Changing a minibinder against a virus tail fibre assembly protein

The target is the virus tail fibre assembly protein lambda gpK, from Pseudomonas, possibly just one domain of it: MTGFYIVFNDDGTLLTRLPMNADVEKPLPQNVSSVSEELWLRTIQENDGVWSRSANGEIKKYPFPPPSPEEKIAVNADWQEALLKSASQAMTPLLMSLQLGDATDEETANAKAWQAYCRELRSVDLAAASPVWPDKPDL

The starting minibinder: MTRKEKMLKKYIALLIKRLARSIRRFREVMEENPDDPEAPITAIFIFMYFVRQFLKDLRYFLRLLQ

Predicted structure:
């Protein structure tokens, strides 16, 4: 039977959409709903919420849930790692000059500033609602 | 090109447009909430939701081709 179909997860959230005008044999699997073209298009075009099917088969759009504490920590940890990697790349030529014994006083001071920045990065409270990120050295 | 192939191309185009719109939504969340320190995190998670949905739609689409 040709039409518009949406597939749902066990928890009722939208999993995927079948292509428009899909030809599906009956009976439909329990996790599949036949929907209007208008509703099908709304689920693909609208970007301000998530779609779910209730136990009685009603399909509604809900506001995006806020990130969980665990998801916030993971994002902050990824950002911390990216900043530490960027700092390491900036420090490499300075550390090479120091190791070769030909670093200028400015290069030595810059290397110390980058190391202090990395120390501050590692101490950031990743679980805070608004983590305080140190400023990169600009000298 | 068959009728099925035309409909599948149209479906992929809609998925790509949705992904492009999710990038604009990221910017909109940041701009609408300039003083909210959690807005970047919220925008990232909304964007990642759309990326995951695009990948699920694409995986299901590819299974239909097999």
């Amino acid at each position: 039977m040709t039409g518009f179909y949406i597939v749902f997860n066990d928890d009722g959230t939208l999993l995927t959409r079948l292509p428009m005008n899909a030809d599906v044999e009956k009976p439909l699997p329990q996790n599949v709903s036949s929907v209007s073209e208008e509703l099908w298009l709304r689920t693909i075009q609208e970007n301000d919420g998530v779609w779910s099917r209730s136990a009685n088969g009603e399909i509604k759009k809900y506001p995006f849930p806020p990130p969980s504490p665990e998801e916030k920590i993971a994002v902050n940890a990824d950002w911390q790692e990216a900043l530490l990697k960027s700092a390491s790349q900036a420090m490499t030529p300075l550390l090479m000059s120091l190791q070769l014994g030909d670093a200028t006083d400015e290069e030595t001071a810059n290397a110390k500033a980058w190391q202090a920045y990395c120390r501050e990065l590692r101490s950031v409270d990743l679980a805070a609602a608004s983590p305080v990120w140190p400023d990169k050295p600009d000298l | 090109m068959t009728r099925k192939e035309k409909m599948l191309k149209k479906y992929i185009a809609l998925l790509i447009k949705r992904l492009a719109r999710s990038i604009r939504r990221f910017r909109e969340v940041m701009e609408e909430n300039p003083d909210d320190p959690e807005a970047p995190i919220t925008a990232i998670f909304i964007f990642m939701y759309f990326v995951r949905q695009f990948l699920k739609d694409l995986r299901y689409f590819l299974r239909l081709l097999q």

Nothing here is measured in a lab; structures and outcomes alike are computer predictions.

Our model suggests that the first mutant, R25A/F45E, greatly hinders recognition of the target. In the starting binder, R25 in the first helix rests against target N47, and F45 in the second helix lies on target P67 and E71. The mutant has no reliable pose. Swapping a ring for an acid beside E71 could cause repulsion, but shortening R25 may matter too.

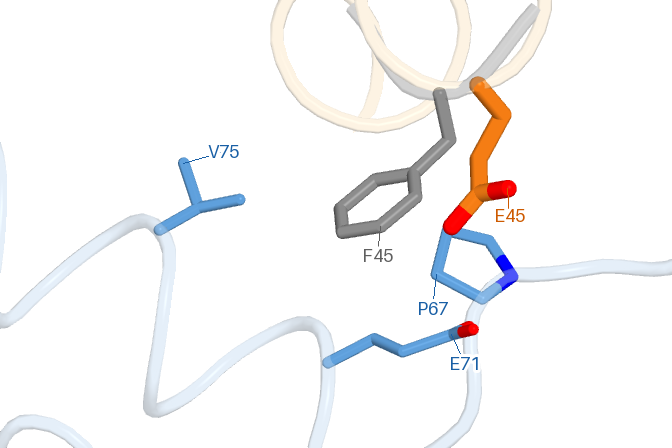
F45E laid onto the earlier pose near target P67, E71 and V75, with the old side chain gray, the new one orange and target residues blue. Here and below, any dashes link polar atoms that lie close in one sampled model; the text follows the consensus of the predictions, so the two can differ.

The short version for Y49A: much worse predicted binding. The tyrosine, in the binder's second helix, covers target V50 and F64. Alanine is probably too short to reach them, and the model no longer places the binder with confidence.

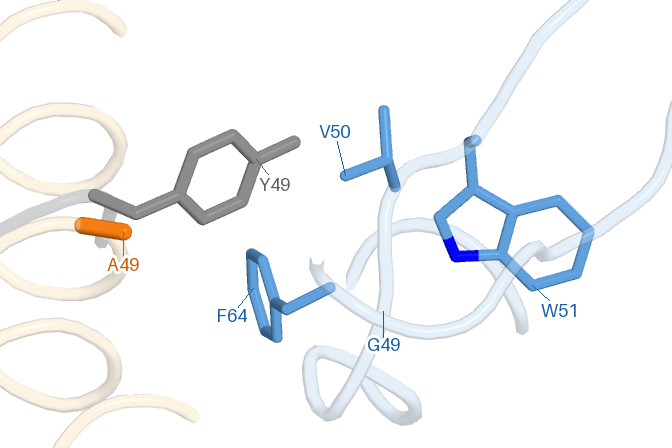
Y49A beside target V50 and F64.

Predicted binding to the target after Q53R: reduced. Binder Q53 hydrogen bonds to the backbone of target L14. Arginine keeps that bond and adds one to the backbone of target L15, but brings a positive charge close to target R17. Repulsion may outweigh the gain, and the binder's L8 and K56 also lose their contacts.

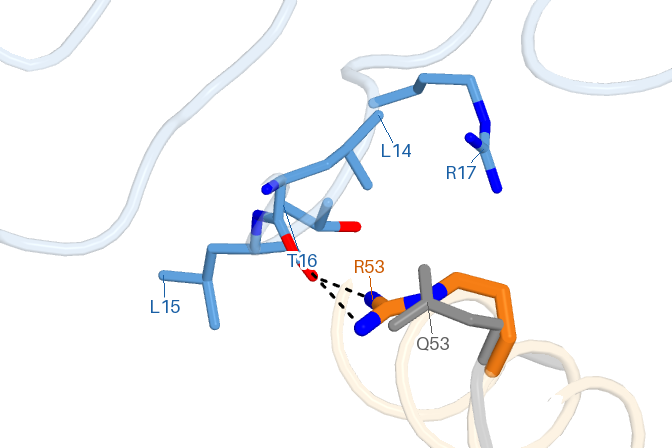
Q53R beside target L14, L15 and R17.

The model suggests that Y11W/E38L severely hampers recognition. Binder Y11, in the first helix, hydrogen bonds to the backbone of target R17 and nestles against P19 and W40, while binder E38 forms a salt bridge with target K72. Tryptophan lacks the hydroxyl and leucine lacks the charge, so either could explain why no dependable pose emerges.

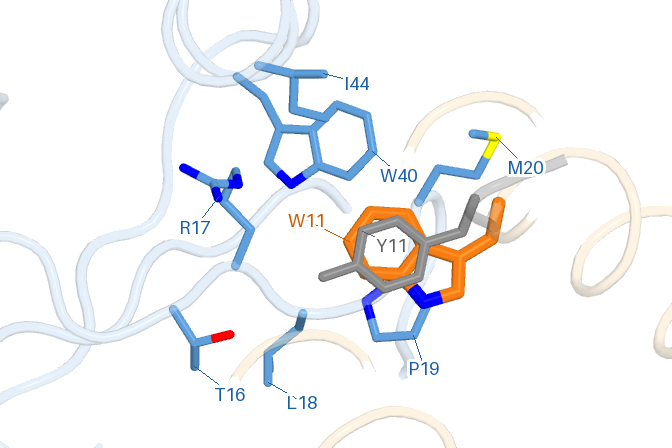
Y11W among target R17, P19 and W40.

In short, Y49W/Q53H is predicted to bind far worse. It puts a larger ring where the tyrosine meets target V50 and F64, and a less flexible side chain where the glutamine bonds to the target L14 backbone. The pose becomes uncertain, and the effects of the two changes cannot be separated.

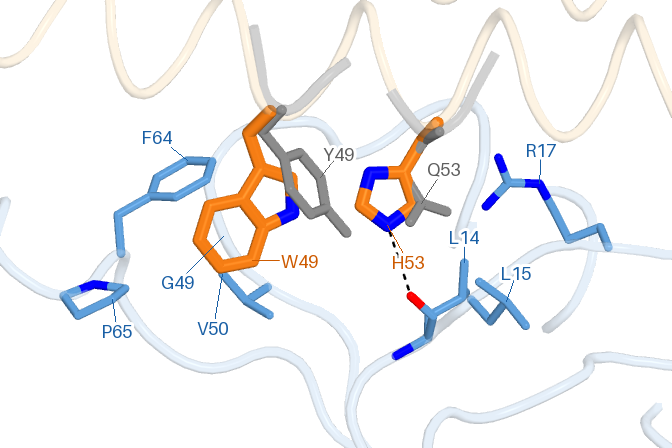
Y49W/Q53H near target L14, V50 and F64.

Predicted binding after K10E/F50Q: greatly improved. Binder position 10 touches target M20 both before and after the charge reversal. At position 50, phenylalanine lies against target N47 and F64, whereas glutamine gives up F64 and hydrogen bonds to the N47 backbone. An amide plausibly suits this polar loop better than a ring does. The first helix also adjusts, with binder Y11 reaching target I44 and binder R18 losing its backbone bonds. Neither change can take sole credit, and both carry forward in the best design so far.

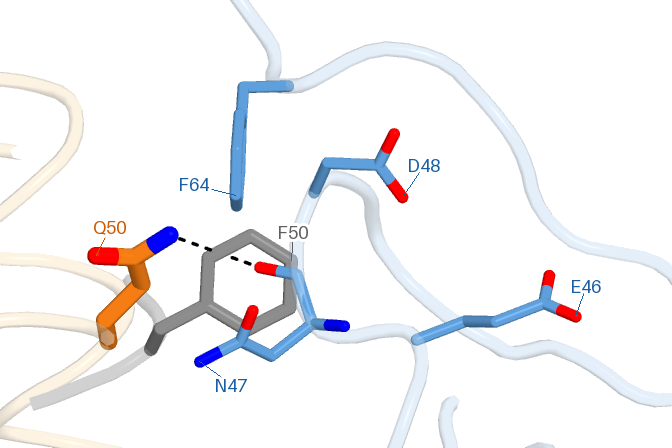
F50Q beside target N47 and F64.

Our model suggests that L14D/P37A strongly hinders recognition. Binder L14 sits on a hydrophobic patch of target W40, L41 and I44, and binder P37, in the loop between the helices, touches target W133. The mutant finds no convincing pose. Burying an acid on that patch should be costly, though losing the proline could also loosen the loop.

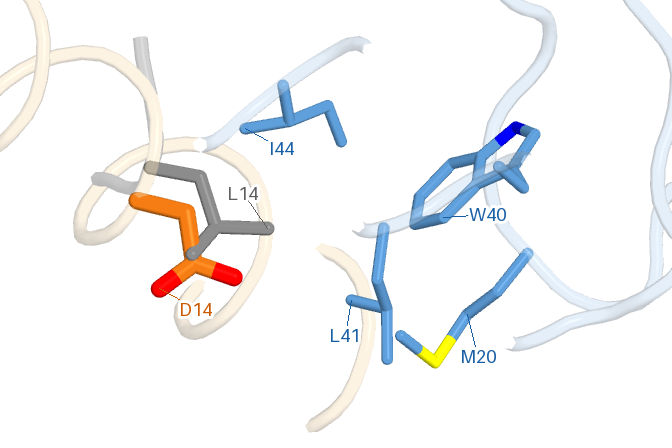
L14D against target W40, L41 and I44.

The short version for Q50G/D57E: much weaker predicted binding, with no trustworthy pose. Glycine removes the side chain that bonds to target N47 and tends to destabilize helices. Glutamate keeps the charge of binder D57 but may be too long for its salt bridge with target R17. Either or both could be responsible.

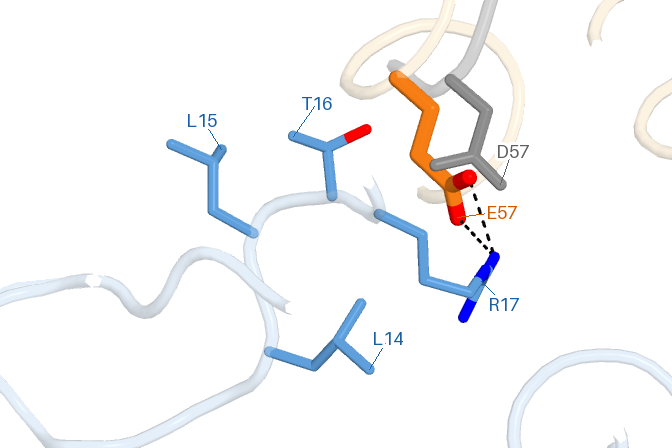
D57E near target T16 and R17.

Binding after F45Y: improved, going by the prediction. The binder's phenylalanine contacts target P67, E71, K72 and V75. Tyrosine stays on P67 and V75 and adds a hydrogen bond to the backbone of P65, so its hydroxyl seems to anchor the ring to this proline-rich loop. Binder I44 also reaches target W79. F45Y joins the best design so far.

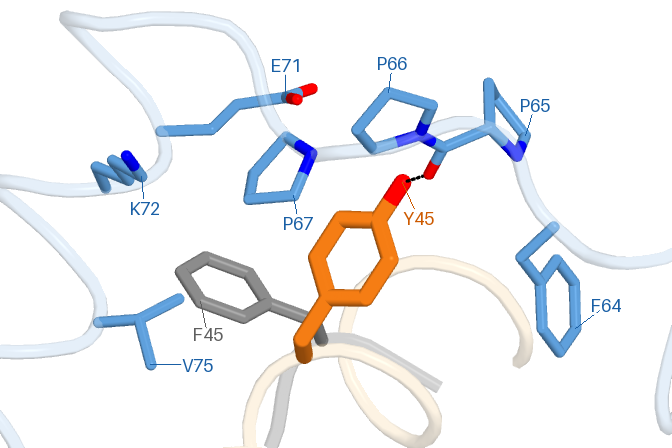
F45Y beside target P65, P67 and V75.

The model suggests that S22Y sharply impairs recognition. This small serine in the binder's first helix hydrogen bonds to target N47. Tyrosine probably cannot fit the same space or make the same bond, and the binder's placement becomes unreliable.

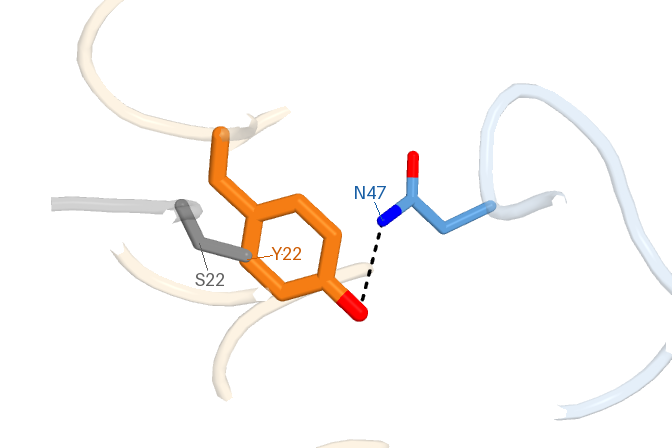
S22Y next to target N47.

In brief, Y11D is expected to bind far worse. In the best design so far, binder Y11 lies among target P19, M20, W40 and I44. Aspartate offers this largely nonpolar pocket a charge and little surface, which may be why no clear pose remains.

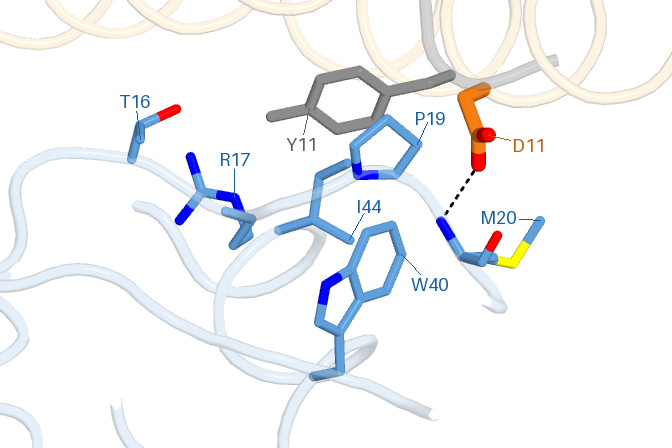
Y11D among target P19, M20, W40 and I44.

Predicted binding after Y11E: greatly reduced. Glutamate reaches farther than aspartate, yet again there is no credible pose. The extra length apparently cannot replace an aromatic ring against the target's P19 and W40.

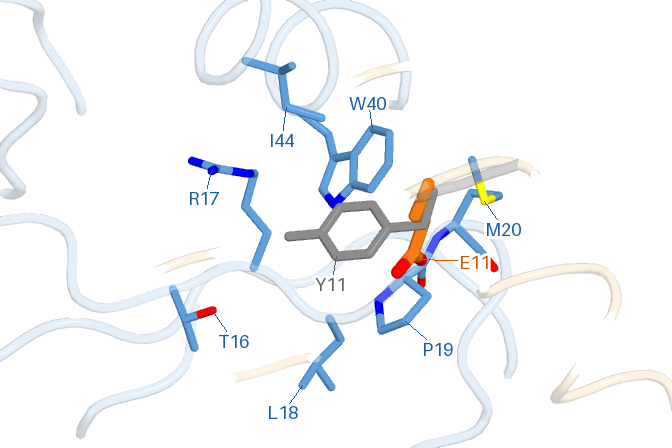
Y11E laid onto the earlier pose among target P19, M20, W40 and I44.

Our model suggests that L14N/N33S badly hinders recognition, leaving the pose unresolved. Binder N33 is a loop residue with no lasting target contact, so suspicion falls on the loss of leucine from target W40, L41 and I44. Even an uncharged polar group may suit that patch poorly, although an effect on the loop is possible.

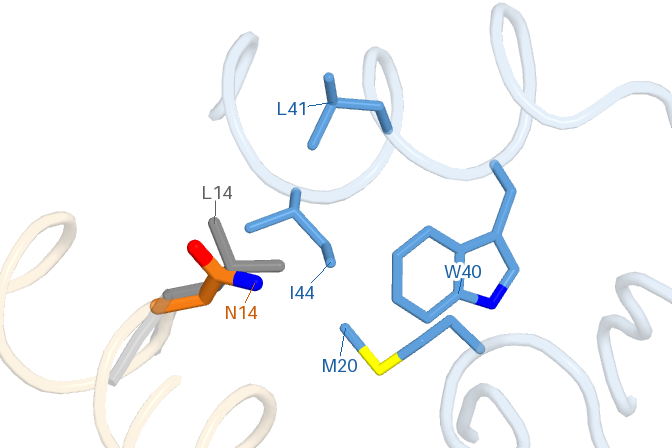
L14N laid onto the earlier pose by target W40, L41 and I44.

The short version for I46M: much worse modelled binding. Methionine touches target F64 just as isoleucine does, but the whole binder shifts. Its R18 and R21 gain bonds to the backbone of target I44, while its M30 and P40 come away from target W79. The compact, branched isoleucine may help set the angle at which the helices meet the target.

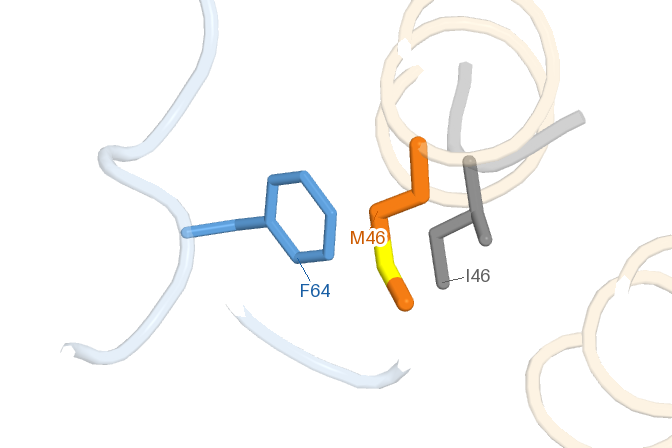
I46M beside target F64.

Predicted binding after Y49R: improved. The binder's tyrosine contacts target V50, F64 and P65, and arginine keeps the last two. Further along the helix, binder Q53 gains a hydrogen bond to the target L15 backbone, and binder D57 gains one to target T16. A long, flexible side chain may cover F64 while letting these neighbours settle, which alanine would be too short to do. Y49R is kept in the best design so far.

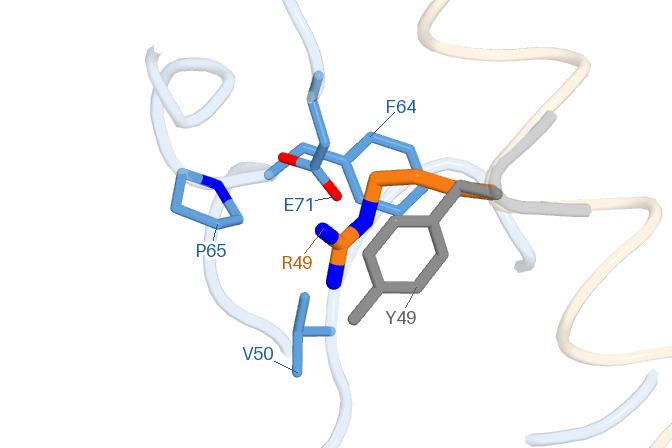
Y49R near target V50, F64 and P65.

The model suggests that D57Q hinders recognition. Binder D57 hydrogen bonds to target T16 and forms a salt bridge with R17. Glutamine keeps the T16 bond and adds one to the target L15 backbone, but the salt bridge goes, and binder Y11 loses its bond to the R17 backbone. Neutral hydrogen bonds seem a poor substitute for a well-placed charge.

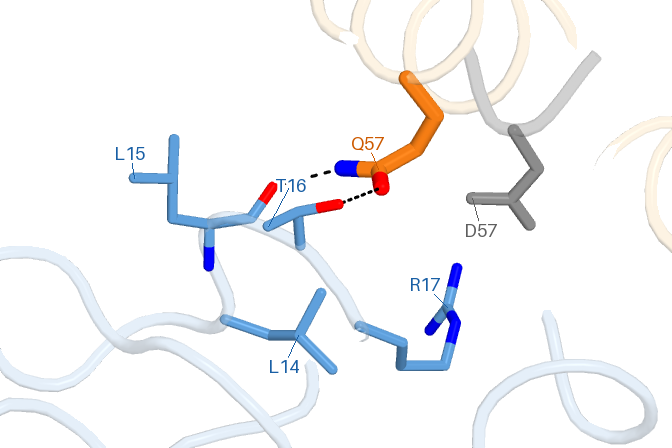
D57Q beside target L15, T16 and R17.

In short, I44F is predicted to bind worse. Both side chains at this binder position touch target V75, D78 and W79, so the local contacts don't explain the result. The ring's bulk may nudge the second helix, since binder Y45 trades its bond to the target P65 backbone for one to N76, and binder I46 leaves target F64.

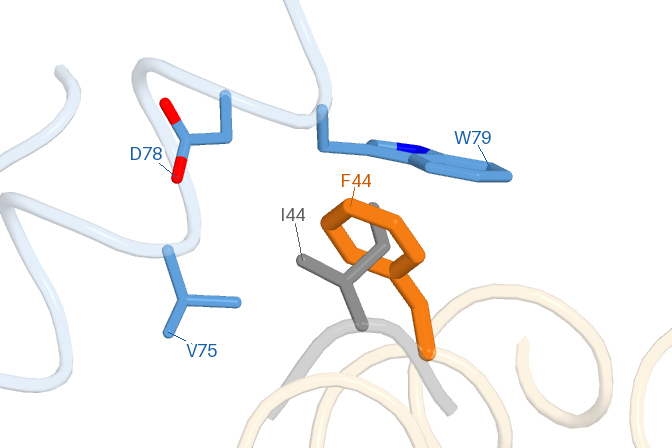
I44F against target V75, D78 and W79.

Predicted binding after R49L/D57Y: greatly reduced, with no settled pose. Leucine has less reach than arginine toward target F64 and P65, and tyrosine puts a bulky, neutral ring where aspartate pairs with target R17. The second loss echoes D57Q, but this mutant cannot apportion the blame.

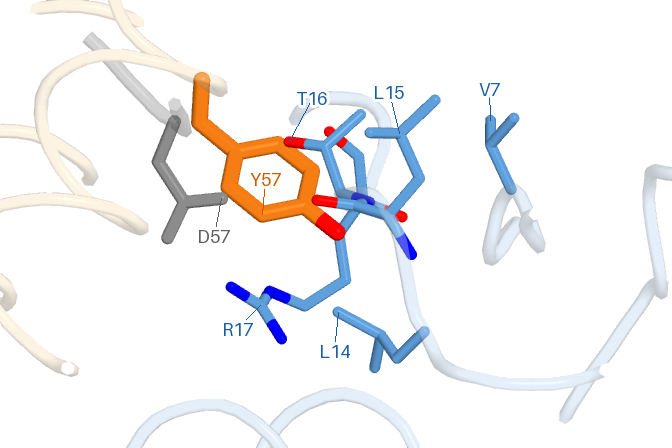
D57Y laid onto the earlier pose near target T16 and R17.

Our model suggests that E10R/L14I greatly hinders recognition. Unlike the glutamate, arginine at binder position 10 keeps no steady contact with target M20. Isoleucine at position 14 touches target I44 instead of W40 and L41, and neighbouring binder Y11 loses both P19 and its bond to the R17 backbone on the target. The first helix appears less well seated, whether from the new charge, the different branching or both.

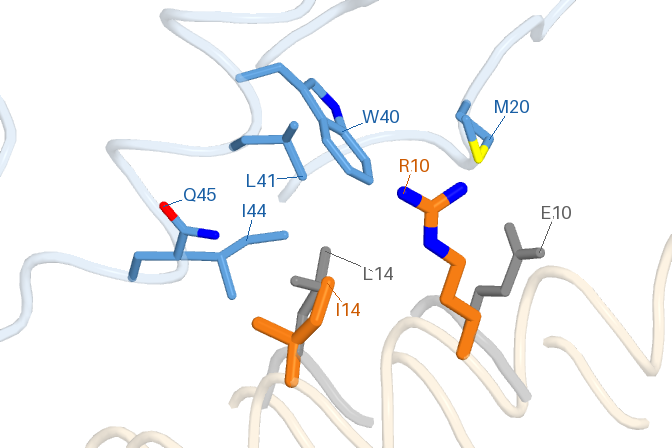
E10R/L14I near target M20, W40, L41 and I44.

The best design overall carries K10E/F45Y/Y49R/F50Q. It has a confidently modelled interface and is predicted to bind far better than the start.

The final sequence: MTRKEKMLKEYIALLIKRLARSIRRFREVMEENPDDPEAPITAIYIFMRQVRQFLKDLRYFLRLLQ

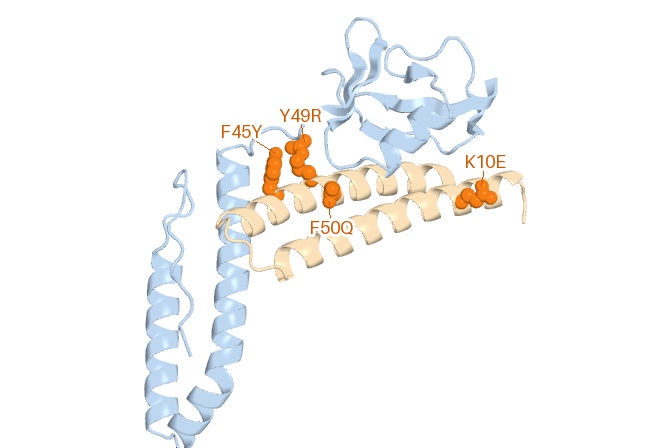
The final complex, with the target pale blue, the binder pale orange and the side chains that differ from the start as orange spheres.

So what does this target want? On the binder's first helix, the predictions favor tyrosine at 11, covering target P19, M20 and W40 and bonding to the R17 backbone, and a small serine at 22 for target N47. They also favor leucine at 14 on target W40 and L41, though it was only ever changed alongside another residue.

On the second helix, they favor isoleucines at 44 and 46, facing target W79 and F64, tyrosine at 45 to reach the target P65 backbone, and a long arginine at 49 across F64 and P65. Glutamine at 50 bonds to target N47, with its predicted benefit shared with glutamate at 10. Glutamine at 53 and aspartate at 57 suit the target's L15, T16 and R17 strand.

The predictions argue against acids at binder position 11, polar residues at 14, extra bulk at 22 or 44, methionine at 46, a short side chain at 49, arginine at 53 beside target R17, and giving up the negative charge at 57.